Minibinder mutations against a putative antagonist protein from Streptomycetaceae

The binder covers a surface of helices and loops on its target, a putative antagonist protein from Streptomycetaceae. Acidic side chains surround a tryptophan there, alongside a phenylalanine and a leucine-bearing helix. All structures and all changes in binding described here are computed, and none has been checked by experiment.

Target sequence: MPVMTDHTHGAAGTGRRADVETVRARGELDWEDAQDFGQRLAAALDRRPRLLVVDFAEVTFADSSVLHGLLVARRRMAEDGGRLVLAGPLRAAVRRLIDLAAAGSHLPVAPDMAAALRGDVPGSPV

Starting binder, 64 residues: MIRIYVGEDDIIVEAEVKNEEDRKELRRVTREITLELQEKGILPIIRPDKKGNTIHIVFQELLN

In silico complex, binder last:
């Protein structure tokens, strides 16, 4: 049995997942947008990032169908050992929607994209 | 034309959508219903179901 000691150690790829994926939304998101939004989340999830940042800073309205899509994506991220973070600042209507859902589920919210990318998010276990 | 059916555990909005104006009106009506439900602390499952030019938007109240 040959001992191949090293010549590939620099090229020995593991099937490492992508580090960060970002999905940005804007404007009014309702039931009609939910399918497309969910598809964008799924595409990002297929790359298996360790962090998925969903930028909602320019979202002015969201409904429960969009929220349900976010919660599904968060669950899928957690199953892969990754995290989903929602990047604000959240407009008032969106903040109310997220707050209404807080008791039933947990969506980490960073104050902005930069904080989300740095991992500065409350409630993350370390 | 938009018709609203209110059941015990759901609300169904039925609309005939032939053009963009019809679609915008449906979105406006469903947005109003969504905001009204949210004000009451209700986060429904919203399920669109299209049959030809007729679209049904089902707001299904989930207890969990």
């Amino acid at each position: 049995m040959p001992v191949m000691t090293d010549h590939t150690h620099g090229a020995a790829g593991t099937g490492r997942r992508a580090d960060v994926e970002t999905v940005r939304a804007r404007g009014e998101l309702d039931w009609e947008d939910a399918q497309d939004f969910g598809q964008r989340l799924a595409a990002a999830l297929d790359r298996r990032p360790r962090l998925l940042v969903v930028d909602f800073a320019e979202v002015t309205f969201a409904d429960s169908s969009v929220l349900h899509g976010l919660l599904v994506a968060r669950r899928r991220m957690a199953e892969d050992g990754g995290r989903l973070v929602l990047a604000g600042p959240l407009r008032a209507a969106v903040r109310r929607l997220i707050d209404l859902a807080a008791a039933g589920s947990h969506l980490p919210v960073a104050p902005d994209m930069a904080a989300a990318l740095r991992g500065d998010v409350p409630g993350s276990p370390v | 034309m938009i018709r609203i059916y209110v059941g015990e555990d759901d609300i169904i909005v039925e609309a005939e959508v032939k053009n963009e104006e019809d679609r915008k009106e449906l979105r406006r009506v469903t947005r109003e219903i969504t905001l009204e439900l949210q004000e009451k602390g209700i986060l429904p499952i919203i399920r669109p179901d299209k049959k030809g030019n007729t679209i049904h938007i089902v707001f299904q109240e989930l207890l969990n």

In the starting model, the binder's first helix meets the target's Glu28, Asp30, Trp31, Glu32, Asp33 and Phe61. The following loop reaches the target's Ser64 and Leu100, and the binder's third and fourth strands also touch Trp31.

Trial 1 combines Leu35His, Leu43Phe and Pro48Arg, and predicted affinity decreases sharply from the start. Originally, Leu35 in the helix rests on the target's Phe61, Leu43 in the loop on its Ser64, Leu100 and Ala101, and Pro48 in the third strand on its Trp31. The variant cannot be placed reliably. Added polarity or bulk may spoil these largely nonpolar contacts, but no single mutation can be blamed.

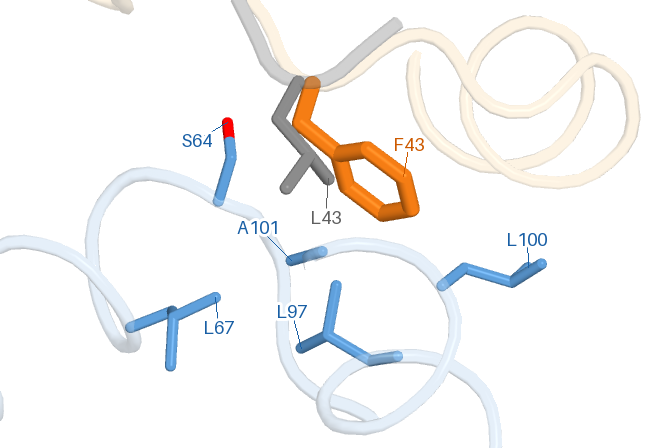
Leu43Phe is shown with the old side chain gray, the new one orange, and target residues including Ser64, Leu100 and Ala101 blue. These views use one predicted model apiece and draw its polar contacts as dashes; only those that persist from model to model count as bonds in the text.

Trial 2, Asp49Asn, is predicted to improve binding. It removes a negative charge from the third strand, which might suit an acidic target, but neither residue makes a lasting contact that would explain the gain. This variant becomes the running best.

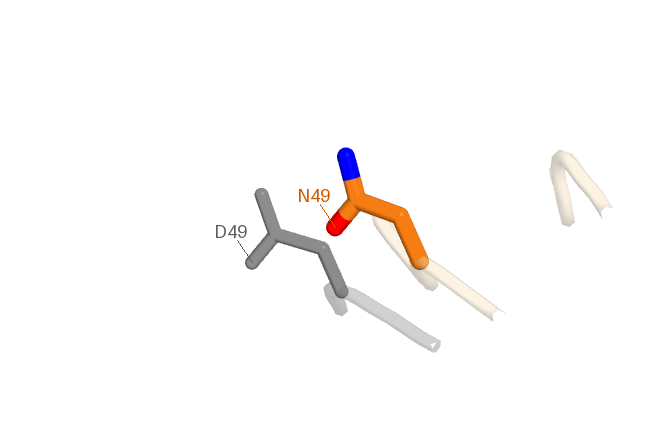
Asp49Asn is shown, with no target residue near enough to draw.

Trial 3, Ile42Asp, is predicted to be deleterious. Both versions of this loop residue only graze the target's Leu100, so the cost may come from placing a charge near a nonpolar patch or from unsettling the loop.

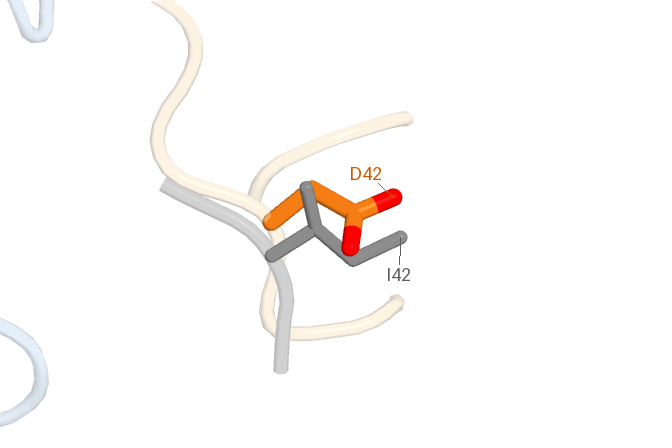
Ile42Asp appears without any target residue in drawing range.

In trial 4, Gly41Leu, predicted affinity decreases. Leucine rests against the target's Leu100, which glycine scarcely reaches. The added contact does not pay off, perhaps because the loop needs glycine's backbone freedom.

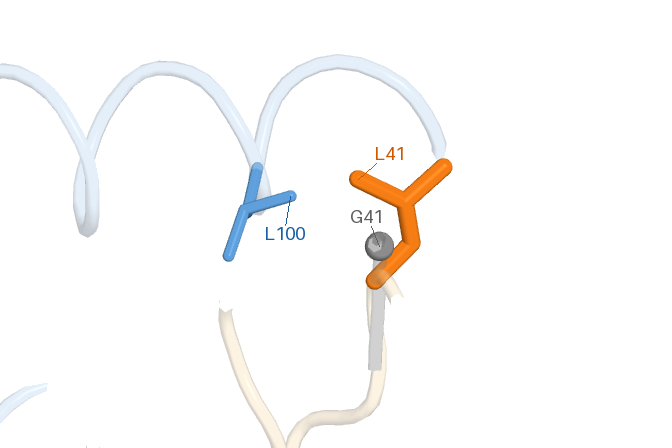
Gly41Leu is shown beside the target's Leu100.

Trial 5 pairs Ile42Lys with Pro44Glu and is predicted to be neutral. Loop position 42 still grazes the target's Leu100, and position 44 keeps its hydrogen bond to the target's Ser64, a backbone interaction that different side chains can support. The binder's Arg31 gains a salt bridge to the target's Asp30, without net benefit. Neither mutation is kept.

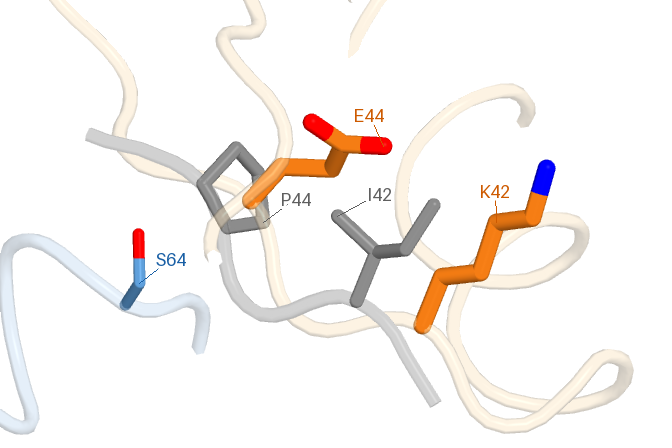
Pro44Glu and Ile42Lys are shown with the target's Ser64.

Trial 6, Gln38Leu, leaves predicted affinity about the same. This helix position shifts from the target's Leu97 and Leu100 to its Arg96 and Leu97, while the binder's Leu43 loses touch with the target's Ser64. The exchanges appear to balance, and Gln38 stays.

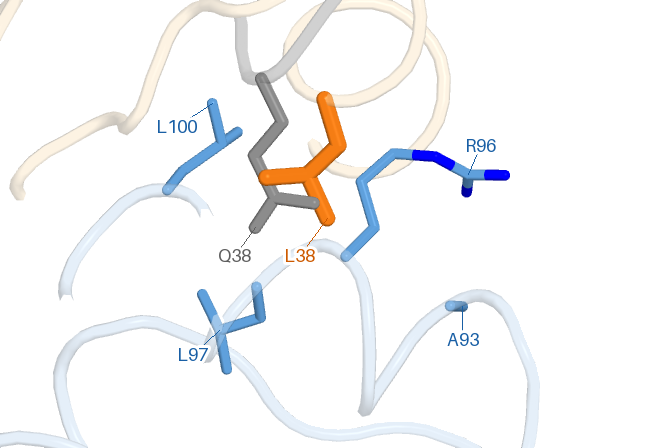
Gln38Leu is shown with the target's Ala93, Arg96, Leu97 and Leu100.

Trial 7 introduces Arg47Tyr, Lys50Pro and Gln60Arg, and the variant is predicted to bind more tightly. None of these strand positions holds a steady contact with the target before or after, so the interface offers no direct explanation. All three are carried forward with Asp49Asn, their individual contributions unknown.

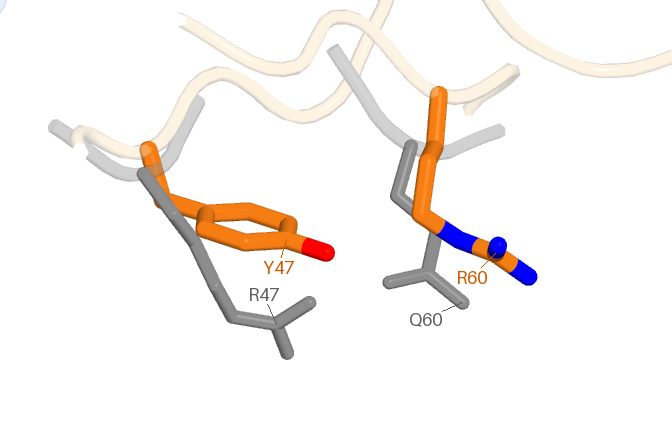
Arg47Tyr and Gln60Arg are shown, with the target too distant to draw.

Trial 8, Glu39Asp, is predicted to be neutral and is not kept. Either acid at this helix position only brushes the target's Arg96, so shortening the side chain probably changes little.

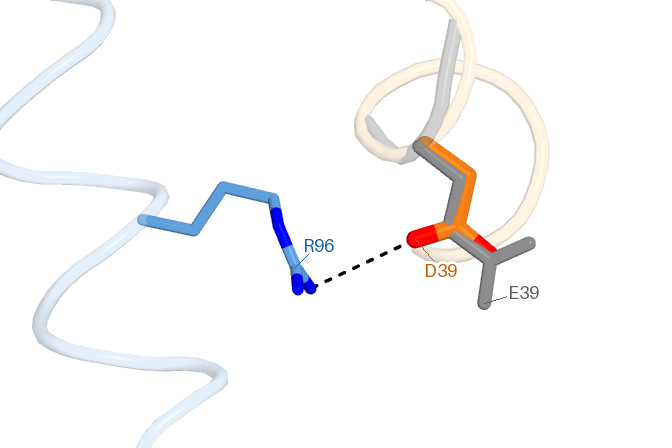
Glu39Asp is shown with the target's Arg96.

Trial 9, Arg31Asp, is predicted to impair binding severely. From the helix, Arg31 lies against the target's Glu28 and Phe61 and forms a salt bridge with Glu28. The variant has no dependable bound model, but a short acid would presumably forfeit the packing and turn attraction into repulsion.

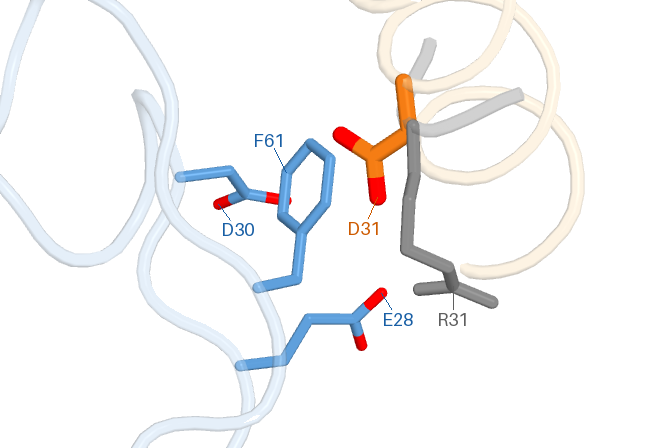
Arg31Asp is shown with the target's Glu28, Asp30 and Phe61.

With Arg31Glu, Thr34Tyr and Pro44Leu in trial 10, predicted affinity decreases greatly. In the running best, Arg31 and its helix neighbour Thr34 touch the target's Phe61, and the Pro44 backbone bonds to the target's Ser64. The new contacts are uncertain. Charge reversal at 31 is a likely cause given trial 9, although the other two mutations may contribute.

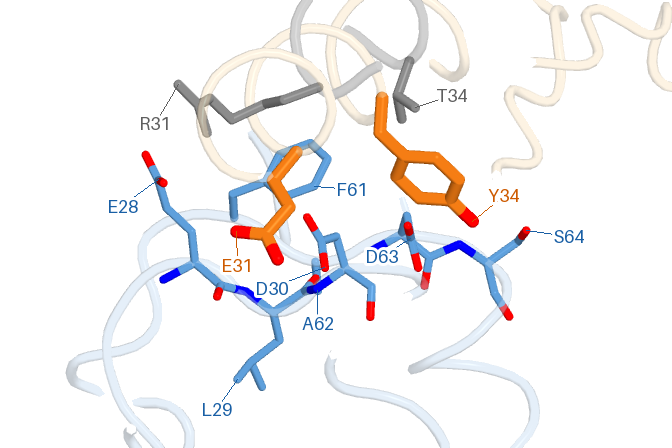
Thr34Tyr and Arg31Glu are laid onto the earlier design's pose, near target residues including Glu28, Asp30, Phe61 and Asp63.

Trial 11, Pro48Phe, gives a variant predicted to bind more weakly. Phenylalanine still meets the target's Trp31, but the binder's Ile46 no longer does, suggesting that the larger ring displaces its strand neighbour. A new contact between the binder's Gln38 and the target's Leu97 does not make up the loss.

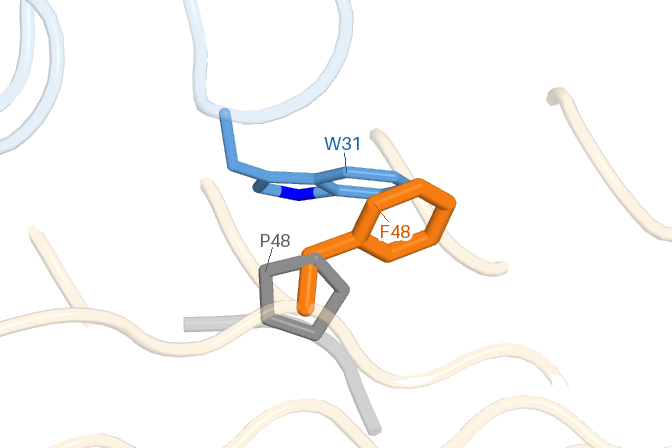
Pro48Phe is shown beside the target's Trp31.

Trial 12 combines Ile46Leu and Pro48Leu and is predicted to be deleterious. Both leucines touch the target's Trp31, but position 46 loses the target's Asp63, and the binder's Leu43 loses Ser64. The binder's Arg31 gains a salt bridge to Asp30 and its Gln38 a contact with Leu97. Side-chain shape thus seems to matter on this strand, beyond being nonpolar.

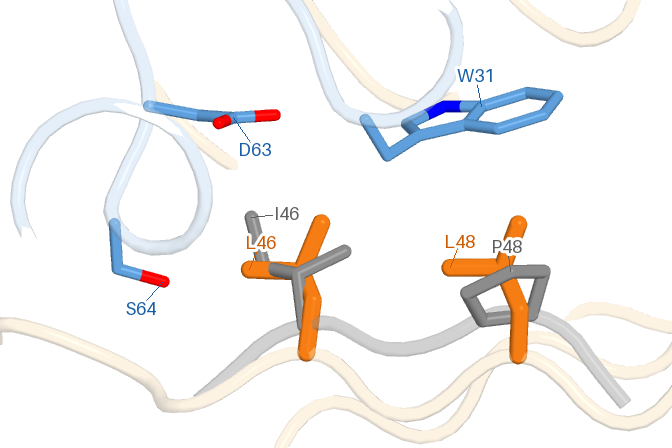
Ile46Leu and Pro48Leu are shown with the target's Trp31, Asp63 and Ser64.

In trial 13, Arg23Val with Leu43Val, predicted affinity increases. In the helix, Val23 hardly reaches the target's Glu32, which loses its salt bridges to the binder's Arg23 and Arg27. Val43 keeps the target's Leu97 and Leu100 but gives up Ser64 and Ala101. These losses do not account for the gain, though they suggest that pairing with Glu32 is dispensable. Both mutations enter the running best.

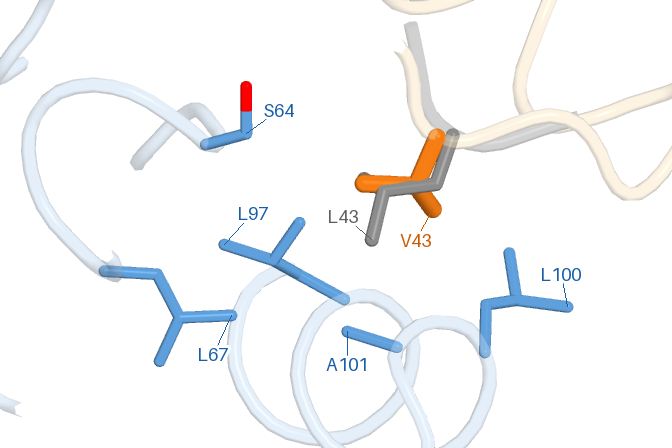
Leu43Val is shown with the target's Ser64, Leu67, Leu97, Leu100 and Ala101.

Trial 14, the reversion Val43Leu, is predicted to impair binding. Leucine here touches the target's Leu100 and Ala101 instead of Leu97 and Leu100. This isolates a preference for valine, whose compact, branched side chain may seat the loop better. The separate effect of Arg23Val remains unknown.

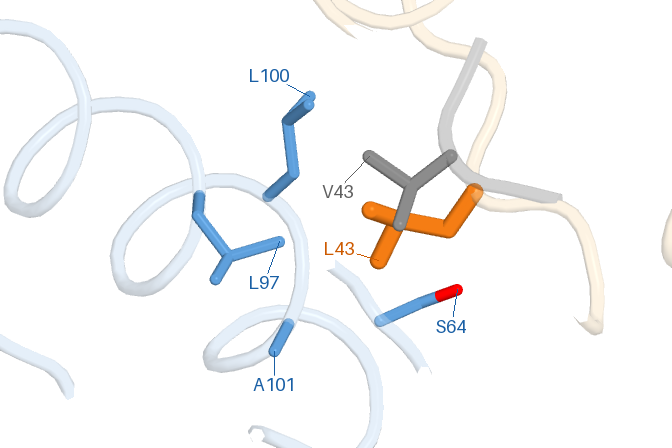
Val43Leu is shown with the target's Ser64, Leu97, Leu100 and Ala101.

Trial 15 brings together Arg27Gln, Thr34Val and Gln38Phe in the helix and is predicted to be strongly deleterious. Beforehand, Arg27 forms salt bridges with the target's Asp30 and Asp33, Thr34 touches its Phe61, and Gln38 has a backbone hydrogen bond with its Arg96. No trustworthy placement emerges for the variant. Losing the arginine's charge is a plausible cause, but it cannot be separated from the other changes.

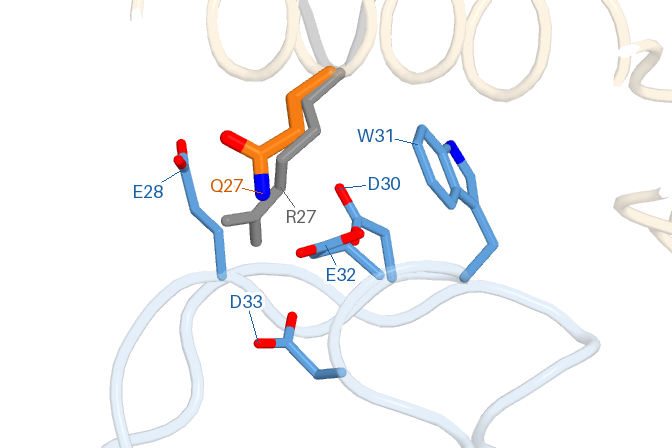
Arg27Gln is laid onto the earlier design's pose, with the target's Glu28, Asp30, Trp31, Glu32 and Asp33.

Trial 16 pairs Glu39Asp with Val43Leu, and predicted affinity decreases. Position 39 still only brushes the target's Arg96, while Leu43 keeps the target's Leu97 and Leu100 and adds Ser64 and Ala101. Trials 8 and 14 point to leucine as the cause. It fares worse with or without the Leu97 contact, so fit probably matters more than reach.

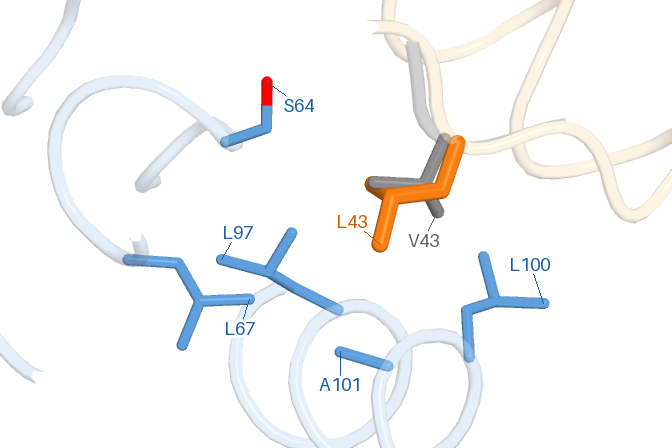
Val43Leu appears with the target's Ser64, Leu67, Leu97, Leu100 and Ala101.

Trial 17, Ile57Val, is predicted to be beneficial and is kept. Both residues touch the target's Trp31 from the fourth strand. The contact itself is unchanged, but removing a methyl group may let the ring settle more comfortably.

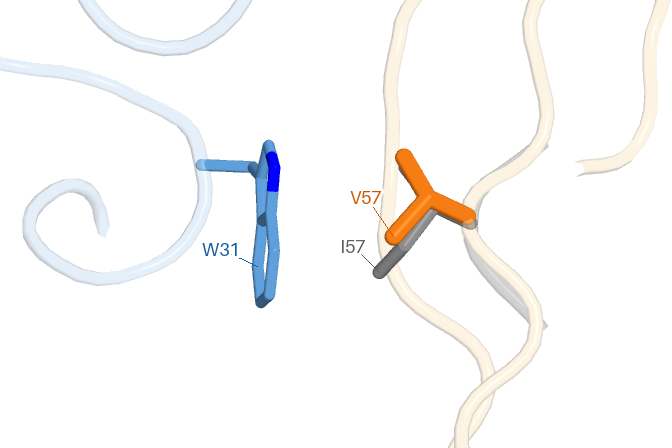
Ile57Val is shown beside the target's Trp31.

The overall best design carries Arg23Val, Leu43Val, Arg47Tyr, Asp49Asn, Lys50Pro, Ile57Val and Gln60Arg. It is predicted to bind far more tightly than the start, with a confidently modelled interface.

Final sequence: MIRIYVGEDDIIVEAEVKNEEDVKELRRVTREITLELQEKGIVPIIYPNPKGNTIHVVFRELLN

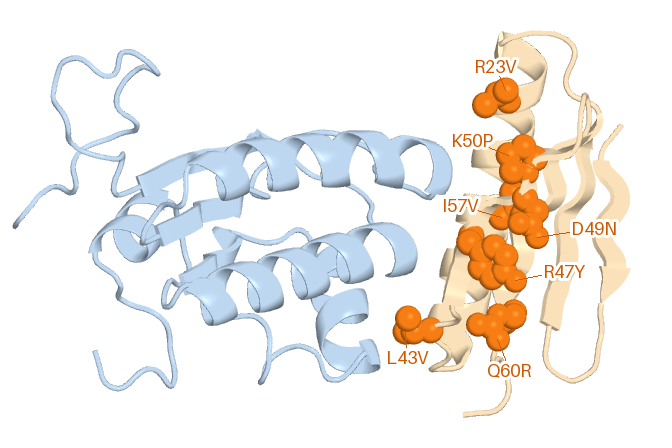
The final complex is shown with the target pale blue, the binder pale orange, and side chains that differ from the start as orange spheres.

The predictions favor a binder with arginines at 27 and 31, pairing with the target's Glu28, Asp30 and Asp33; the evidence is most direct for Arg31. Around the target's Trp31 they favor modest nonpolar side chains, namely Leu26, Ile46, Pro48 and Val57, with a hydrogen bond from Thr30. The binder's Thr34 and Leu35 cover the target's Phe61, Gln38 and a compact Val43 meet the helix bearing Leu100, and the backbone at 44 holds Ser64. Strand positions without steady contacts can also raise predicted affinity. The predictions argue against an acid at 31 or 42, leucine at 41 or 43, and added bulk at 48.